# Designing a minibinder against a DUF4878 domain-containing protein from Kuenenia

Target sequence: MMRMGFLLWFVFFIFIFSNRLNAQEIPPDDLLYENVMSETLVPFFTACKNGDVEAITEYISDDMYEKNKVLLEQNKEYPEFLRNFYRDAIFQEEKIVKSEETIFVNVIVTFPGGYQSVAEYRLNERESKAGNTVWKITDLVNNSY

Starting binder sequence: MSEKEREEFLRKFIFLSLMPKISEKVTEENKDTMSEEEIAEKVKEILDALKKLGVDELKKVLKALQ

Co-folded model of the target and the binder:
């Protein structure tokens, strides 16, 4: 059985499906791009690679937080699992578009051995603990399998 | 990478995808009758059982939750 071929086919399917975003999508300007990437996504990926569940919690909100809060806050093995899984992963944004109040970011994650996963991160402006408005990851659409 | 290493990676990847789905499902089913700590214990028990499964069984579980 060619399990490697199945995984590559699945990644290809996700990539095609993700390119069917709404026609009203508007690319962000350079400042918005840097704010989303440098303030939120890069630190979030770094936190995942370190298994830093406190830091991860700072960058997520809404459904993203609710779906993960038990793992992040109560599962003592989760930090080590994240560290080991993401340690050598390379994160690459492929496409960033804004539609209404939501930013959609397609991220390709490349693992050792050439395995790739593609996910759509959805971000919205939310209030930080300090009271200022920041971008947070509010949902993640991942068709892994 | 060997065939065994590829299969083990795929198993871990599917398991990672399952973890938040299991957490969400157990929370939704028990939020009115259990504390957060009790829900977390149940999630951990289910995940520990799932860690023992191979790729084919984990794929079936993932499909059943979708």
């Amino acid at each position: 059985m060619m399990r490697m071929g199945f995984l590559l086919w699945f990644v290809f399917f996700i990539f095609i499906f993700s390119n069917r975003l709404n026609a009203q999508e508007i690319p962000p300007d350079d400042l918005l791009y840097e704010n989303v990437m440098s303030e939120t996504l890069v630190p979030f990926f770094t936190a995942c690679k370190n298994g830093d569940v406190e830091a991860i919690t700072e960058y997520i909100s809404d459904d993203m937080y609710e779906k993960n809060k038990v793992l992040l806050e109560q599962n003592k093995e989760y930090p080590e699992f994240l560290r080991n899984f993401y340690r050598d992963a390379i994160f690459q944004e492929e496409k960033i578009v804004k539609s209404e109040e939501t930013i959609f970011v397609n991220v390709i994650v490349t693992f050792p051995g050439g395995y790739q996963s593609v996910a759509e991160y959805r971000l919205n402006e939310r209030e930080s603990k300090a009271g200022n408005t920041v971008w947070k990851i509010t949902d993640l659409v991942n068709n892994s399998y | 990478m060997s065939e065994k290493e590829r299969e083990e990676f795929l198993r871990k990847f599917i398991f990672l995808s399952l973890m938040p789905k299991i957490s969400e499902k157990v929370t939704e089913e028990n939020k009115d009758t259990m504390s957060e700590e009790e829900i977390a214990e149940k999630v951990k028990e289910i995940l520990d059982a799932l860690k023992k499964l191979g790729v084919d069984e984990l794929k079936k579980v993932l499909k059943a939750l979708q």

All structures and effects on binding described here come from computational prediction rather than measurement.

## Helix 1 and the target's aromatic surface

Q: What happens when the binder takes the mutations Phe13 to Ala, Ile14 to Leu and Leu16 to Asp?

A: They are expected to reduce affinity sharply, and no reliable complex emerges. In the parent sequence, Leu16 lies against the target's Phe81, Phe85 and Tyr86, and Phe13 against its Phe85, Ser117 and Ser144, while Ile14 only grazes target Tyr145. Burying a charged aspartate among aromatic rings is a likely cost, though the mutations are not separated.

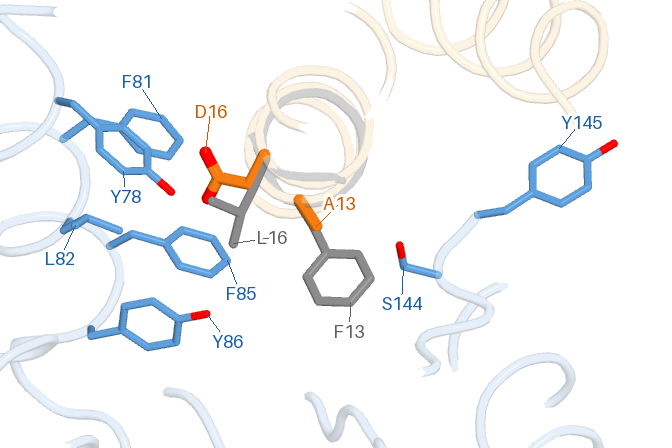
Leu16 to Asp and Phe13 to Ala, overlaid on the parent's pose near target Phe81, Phe85 and Tyr86, with old side chains gray, new ones orange and target residues blue. Only one of the repeated predictions is pictured each time, with dashes for its possible hydrogen bonds; only those that persist from model to model count as bonds in the text.

Q: How does the binder fare with Leu16 to Ile, Ser23 to Tyr and, in helix 3, Val55 to Asp?

A: It comes out far behind in the prediction, with its placement uncertain. Isoleucine stays hydrophobic but branches closer to the backbone, so it may fit the aromatic patch poorly. Tyrosine could crowd target Leu71, which Ser23 touches. Val55 has no consistent target contact, but a charge there might disturb the fold.

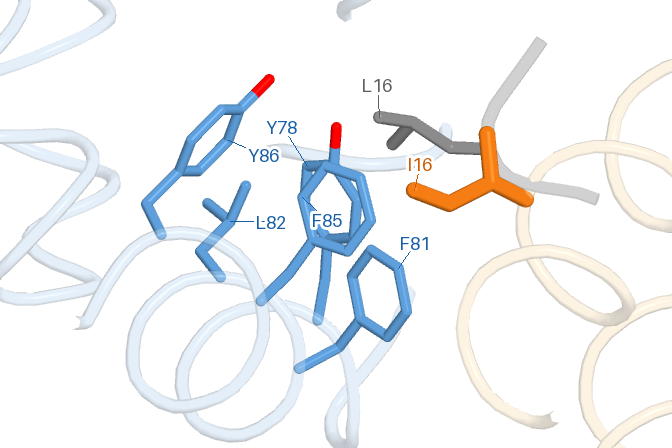
Leu16 to Ile beside target Phe81, Phe85 and Tyr86.

Q: What about Phe13 to Glu with Ser17 to Gln?

A: This pair is expected to enhance affinity, and the design becomes the parent sequence. Glu13 keeps the phenylalanine's contact with target Phe85 and adds hydrogen bonds to target Ser117 and Tyr145. Gln17 reaches the target's Asn142 and Tyr145, where serine made no lasting contact. Long side chains with polar tips seem to suit this border between rings and polar groups.

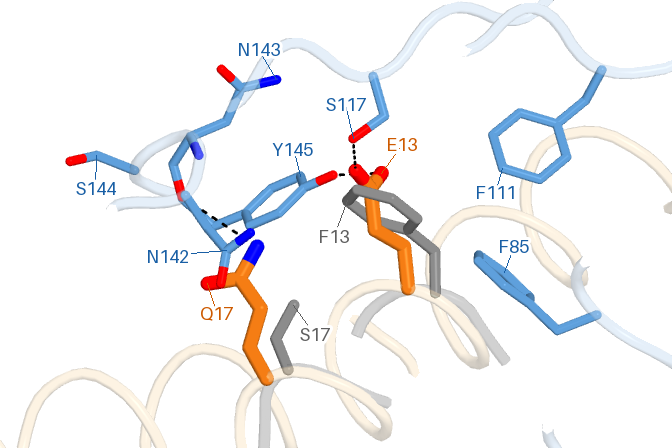
Phe13 to Glu and Ser17 to Gln near target Phe85, Ser117, Asn142 and Tyr145.

## Helix 2 and the surface around target Val70

Q: How do the binder mutations Glu7 to Asn and Val43 to His compare with the new parent?

A: They come out well behind in the prediction, with no dependable pose. Glu7 has no regular partner on the target, and Val43 only brushes the target's Val70 and Leu71. A larger, more polar histidine may sit badly beside these aliphatic residues.

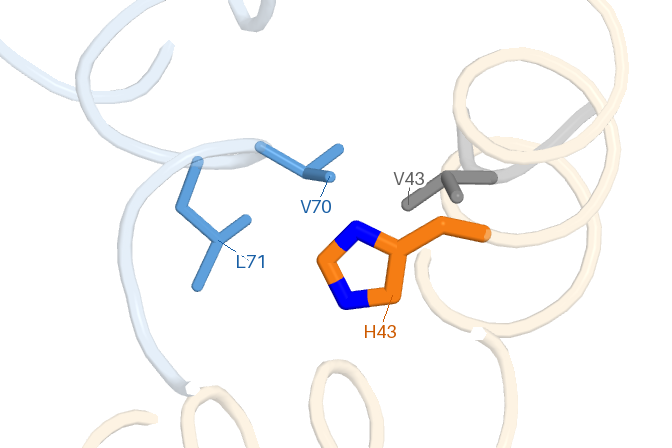
Val43 to His beside target Val70 and Leu71.

Q: What follows from Lys44 to Leu, Asp48 to Ser and Lys59 to Gln in the binder?

A: Affinity is expected to fall steeply, and the complex becomes uncertain. Serine removes Asp48's like charge near target Glu77, which should help, but leucine removes a positive charge near that same glutamate. Lys59 only skims target Tyr145. These light contacts do not explain so large a loss.

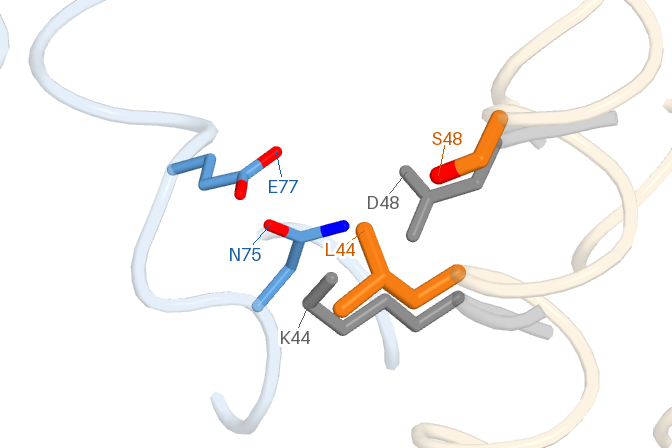
Lys44 to Leu and Asp48 to Ser near target Asn75 and Glu77.

Q: What is the effect of Ser23 to Tyr, Glu36 to Leu and Val43 to Leu?

A: The design lands far behind in the prediction and cannot be placed reliably. The binder's Ser23 and Val43 both lie lightly against target Val70 and Leu71, so enlarging them together may overfill that space. Glu36 has no persistent target contact in this parent.

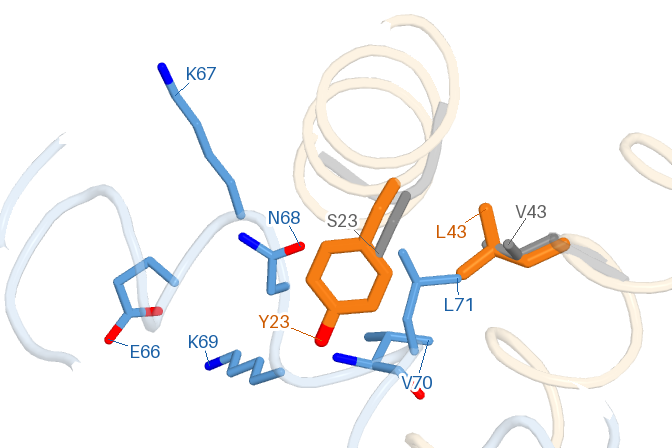
Ser23 to Tyr and Val43 to Leu, overlaid on the parent's pose near target Lys67, Val70 and Leu71.

## Along helices 1 and 2

Q: How does the binder respond to Met1 to Glu and Leu47 to Pro?

A: A large reduction in affinity is expected, with no clear binding mode. Met1 rests on the target's Gly113 and Tyr115, and Leu47 grazes its Leu71 and Asn75. Proline lacks a backbone amide hydrogen, so it may break helix 2, while glutamate makes the N-terminal contact less hydrophobic.

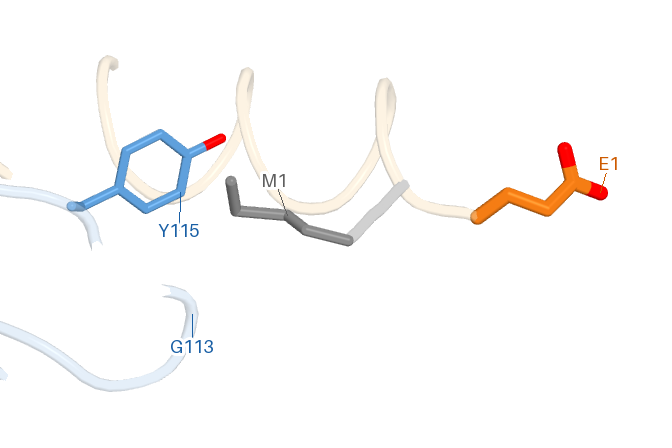
Met1 to Glu, overlaid on the parent's pose beside target Gly113 and Tyr115.

Q: What do Arg6 to Leu, Glu13 to Trp and Ala40 to Met do?

A: They put the binder far behind in the prediction, without a trustworthy pose. Tryptophan cannot reproduce Glu13's hydrogen bonds to target Ser117 and Tyr145. Methionine adds bulk where Ala40 already meets target Gln74, and Arg6's contact with target Tyr115 is also at stake. Any of these could contribute.

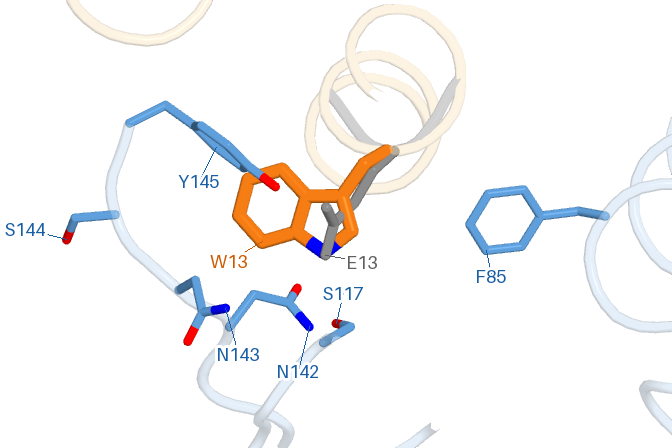
Glu13 to Trp, overlaid on the parent's pose near target Phe85, Ser117 and Tyr145.

Q: What if the binder carries Leu16 to Asn and Leu47 to Glu?

A: This is expected to reduce affinity greatly, leaving the complex unresolved. Asparagine is neutral, but still brings a polar group to the target's Phe81, Phe85 and Tyr86. Glutamate puts a charge where Leu47 approaches target Leu71. Lost hydrophobic packing is a plausible cause at either site.

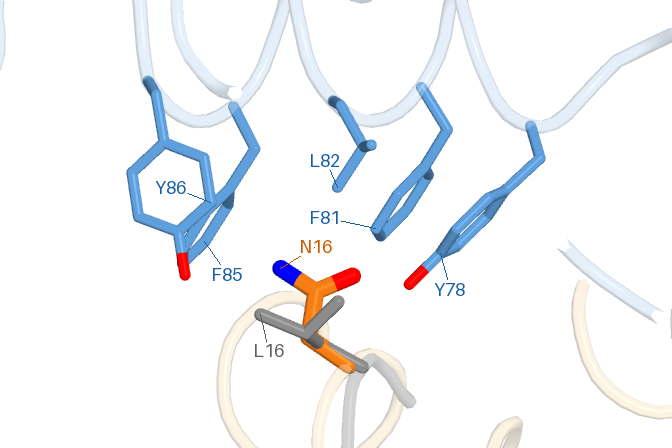
Leu16 to Asn, overlaid on the parent's pose among target Phe81, Phe85 and Tyr86.

Q: How do Ala40 to Ile and Lys44 to His fare in helix 2?

A: The pair comes out far behind in the prediction, with no settled pose. Isoleucine, like methionine before it, may need more room than target Gln74 leaves. Histidine is shorter than lysine and mostly uncharged, making it a weaker partner for target Glu77.

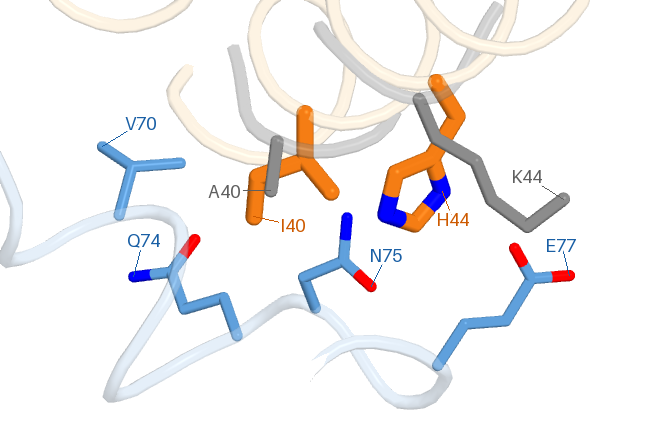
Ala40 to Ile and Lys44 to His near target Val70, Gln74 and Glu77.

Q: What results from Met19 to Arg, Pro20 to Thr and Thr27 to Tyr?

A: They are expected to reduce affinity markedly, and the binder's position becomes unreliable. Met19 nestles against the target's Leu71, Tyr78 and Phe81, a hydrophobic setting that probably disfavors arginine. Pro20 contacts target Lys67 and Leu71, and Thr27 brushes target Val70, so those mutations may matter too.

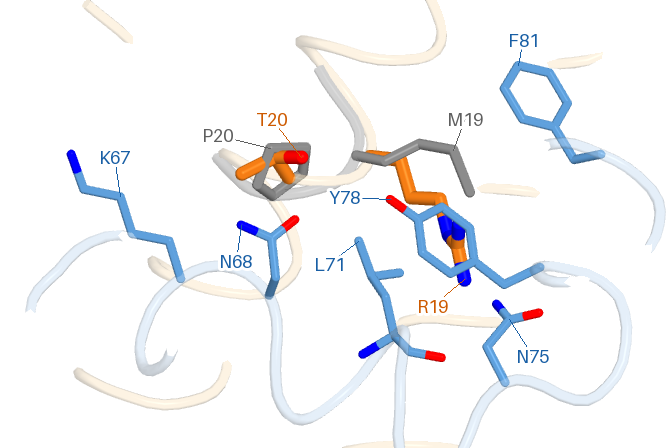
Met19 to Arg and Pro20 to Thr, overlaid on the parent's pose near target Lys67, Leu71, Tyr78 and Phe81.

Q: And Met19 to Ile with Glu36 to Asn?

A: This design also falls far behind in the prediction, lacking a credible pose. Since the binder's Glu36 makes no stable target contact here, suspicion falls on position 19. Branched isoleucine may not follow the surface of target Leu71, Tyr78 and Phe81 as flexible methionine does.

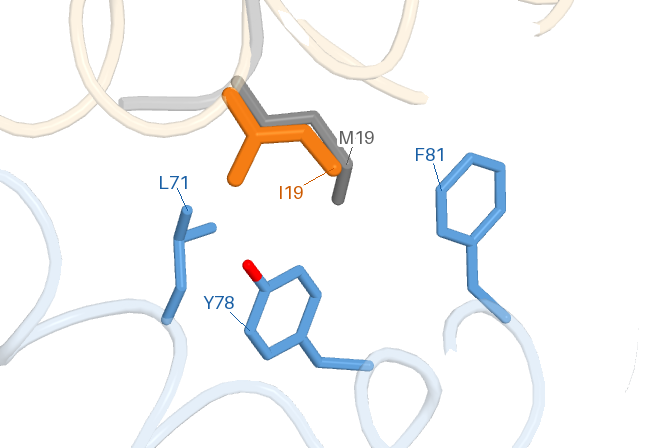
Met19 to Ile, overlaid on the parent's pose beside target Leu71, Tyr78 and Phe81.

Q: What comes of Leu10 to Ile and Ala40 to Gly?

A: The design comes out ahead in the prediction and is carried forward as the parent sequence. Ile10 keeps leucine's contact with target Tyr145. Gly40 only grazes target Val70 and Gln74, but the binder's Ile39 now meets that valine and its Ser23 settles against target Leu71. Removing a methyl group may let helix 2 approach more closely, although Ile10 could share the credit.

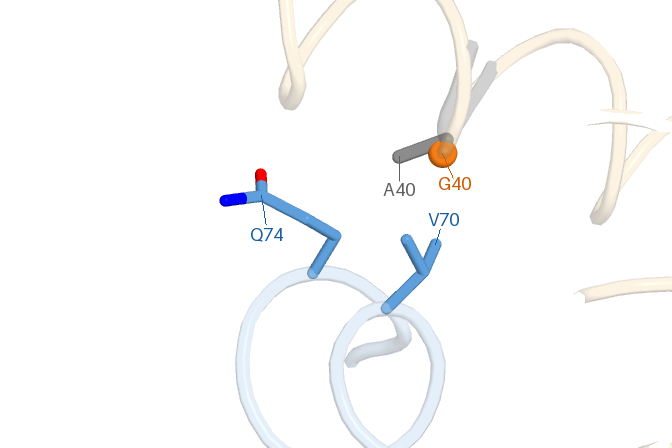
Ala40 to Gly beside target Val70 and Gln74.

## The surface from target Phe81 to Tyr145

Q: How does the binder do with Glu5 to Met, Ile14 to Glu and Glu37 to Leu?

A: A severe drop in affinity is expected, and no convincing complex forms. Ile14 now lies against target Tyr145, a hydrophobic contact that glutamate would struggle to replace. Glu5 and Glu37 only skim the target's Tyr115 and Gln74, respectively.

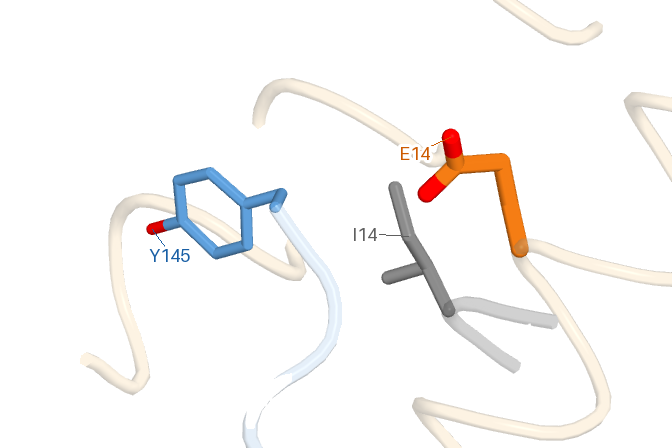
Ile14 to Glu beside target Tyr145.

Q: What happens when Ile14 to Glu is paired with Phe9 to Tyr?

A: The design comes out behind in the prediction, though less drastically. Glu14 loses hold of target Tyr145, as does the binder's Glu13. Tyr9 keeps the target's Phe111 and Tyr115 but trades its Phe85 for Pro112. New hydrogen bonds, from Glu13 to target Tyr115 and from Gln17 to target Ser144, apparently do not compensate.

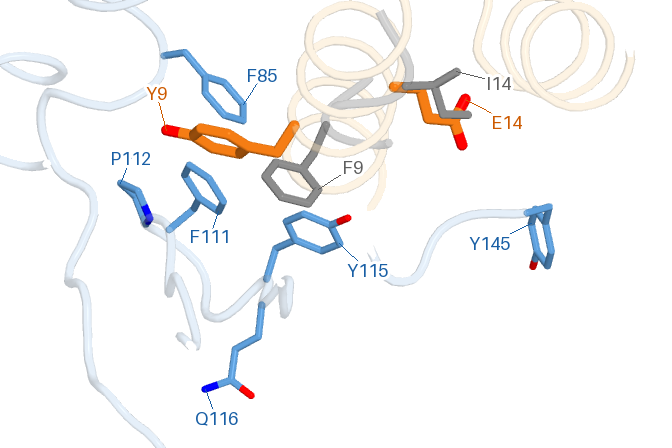
Phe9 to Tyr and Ile14 to Glu near target Phe85, Phe111, Tyr115 and Tyr145.

Q: What is the outcome of Arg6 to Asn and Phe15 to His?

A: The design comes out about level in the prediction, and the parent sequence stays. Asn6 gives up arginine's backbone hydrogen bond and most of its contact with target Tyr115. His15 still lies against target Phe81, suggesting that another flat ring can stand in for phenylalanine.

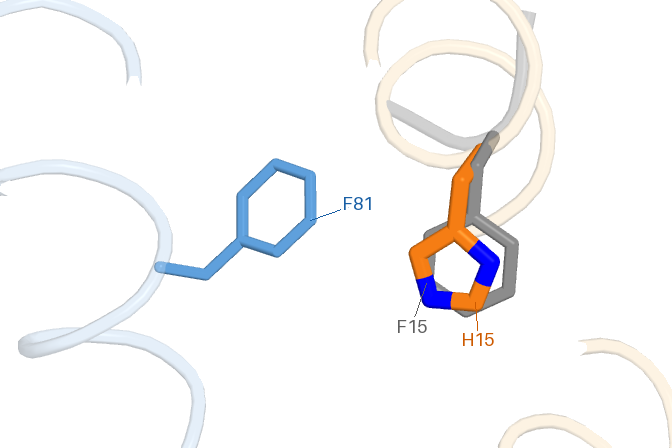
Phe15 to His beside target Phe81.

## The surface around target Leu71 and Tyr78

Q: What do the binder mutations Lys12 to Ala, Pro20 to Ile and Gln66 to Asn bring?

A: They are expected to enhance affinity, and this design becomes the parent sequence. Ala12 retains the contact with target Phe85. Ile20 touches target Asn68, Leu71 and Tyr78 only lightly, whereas proline pressed on Lys67 and Leu71. Asn66 remains peripheral.

Elsewhere, the binder's Glu13 gains hydrogen bonds to target Tyr115 and Asn142, and Phe9 reaches target Pro112. Its Gln17 loses contacts with target Asn143 and Tyr145, and Lys44 loses a salt bridge to target Glu77. Replacing proline may let helix 1 reseat itself, but no mutation is isolated.

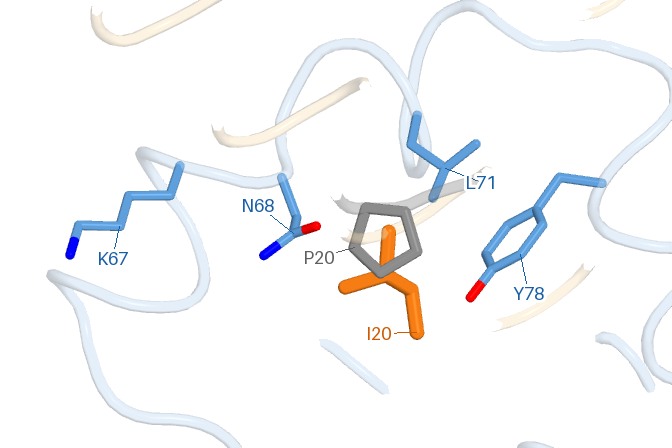
Pro20 to Ile near target Lys67, Asn68, Leu71 and Tyr78.

Q: How do Met19 to Leu, Gly40 to Ala and Lys59 to Arg compare with this parent?

A: They come out far behind in the prediction and are not kept. Leu19 meets the same target residues as methionine: Leu71, Tyr78 and Phe81. Ala40 restores firmer contact with target Gln74, and Arg59 loses lysine's contact with target Tyr145. These modest changes do not clearly explain the size of the loss.

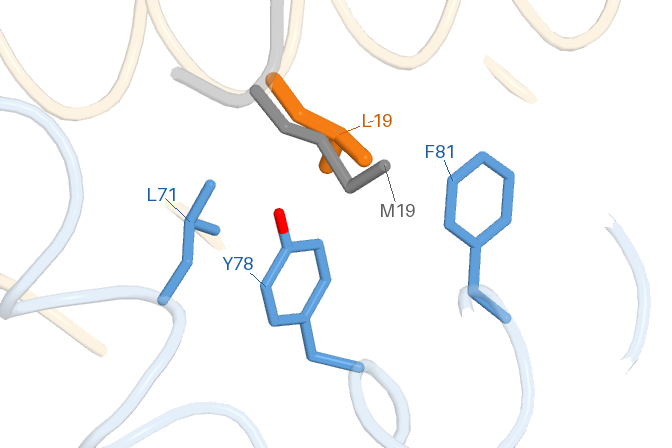
Met19 to Leu beside target Leu71, Tyr78 and Phe81.

## What this target wants from a binder

The best design carries Leu10 to Ile, Lys12 to Ala, Phe13 to Glu, Ser17 to Gln, Pro20 to Ile, Ala40 to Gly and Gln66 to Asn. It comes out far ahead of the starting binder in the prediction, with a confidently modelled interface.

Final binder sequence: MSEKEREEFIRAEIFLQLMIKISEKVTEENKDTMSEEEIGEKVKEILDALKKLGVDELKKVLKALN

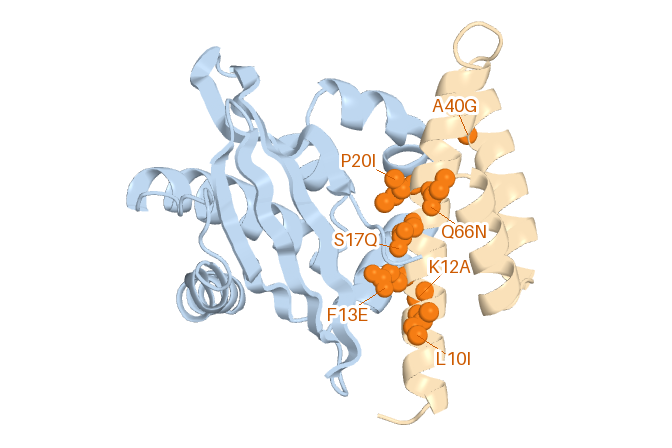
The whole final complex, with the target pale blue, the binder pale orange and side chains that differ from the start as orange spheres.

Every design combines mutations, so preferences at single positions are inferences. The predictions favor a hydrophobic face on binder helix 1. Leu16 and Met19 cover the target's patch of Leu71, Tyr78, Phe81, Phe85 and Tyr86, with a ring at binder position 15 alongside. Binder Phe9 meets target Phe111 and Tyr115, and Ile10 and Ile14 lie against target Tyr145.

Next to this face, the predictions favor long polar side chains. Binder Glu13 hydrogen bonds to the target's Tyr115, Ser117, Asn142 and Tyr145, while Gln17 contacts its Asn142. On helix 2, they favor minimal bulk at position 40, with Ile39 against target Val70. Salt bridges join binder Glu36 to target Lys69 and binder Lys51 to target Glu77.

The predictions disfavor designs that put charge at binder positions 14, 16 or 19, add bulk at 23, 40 or 43, or introduce proline into helix 2. Even hydrophobic replacements for Leu16 and Met19 appear only in designs that fall far behind, so shape probably matters there as well as chemistry.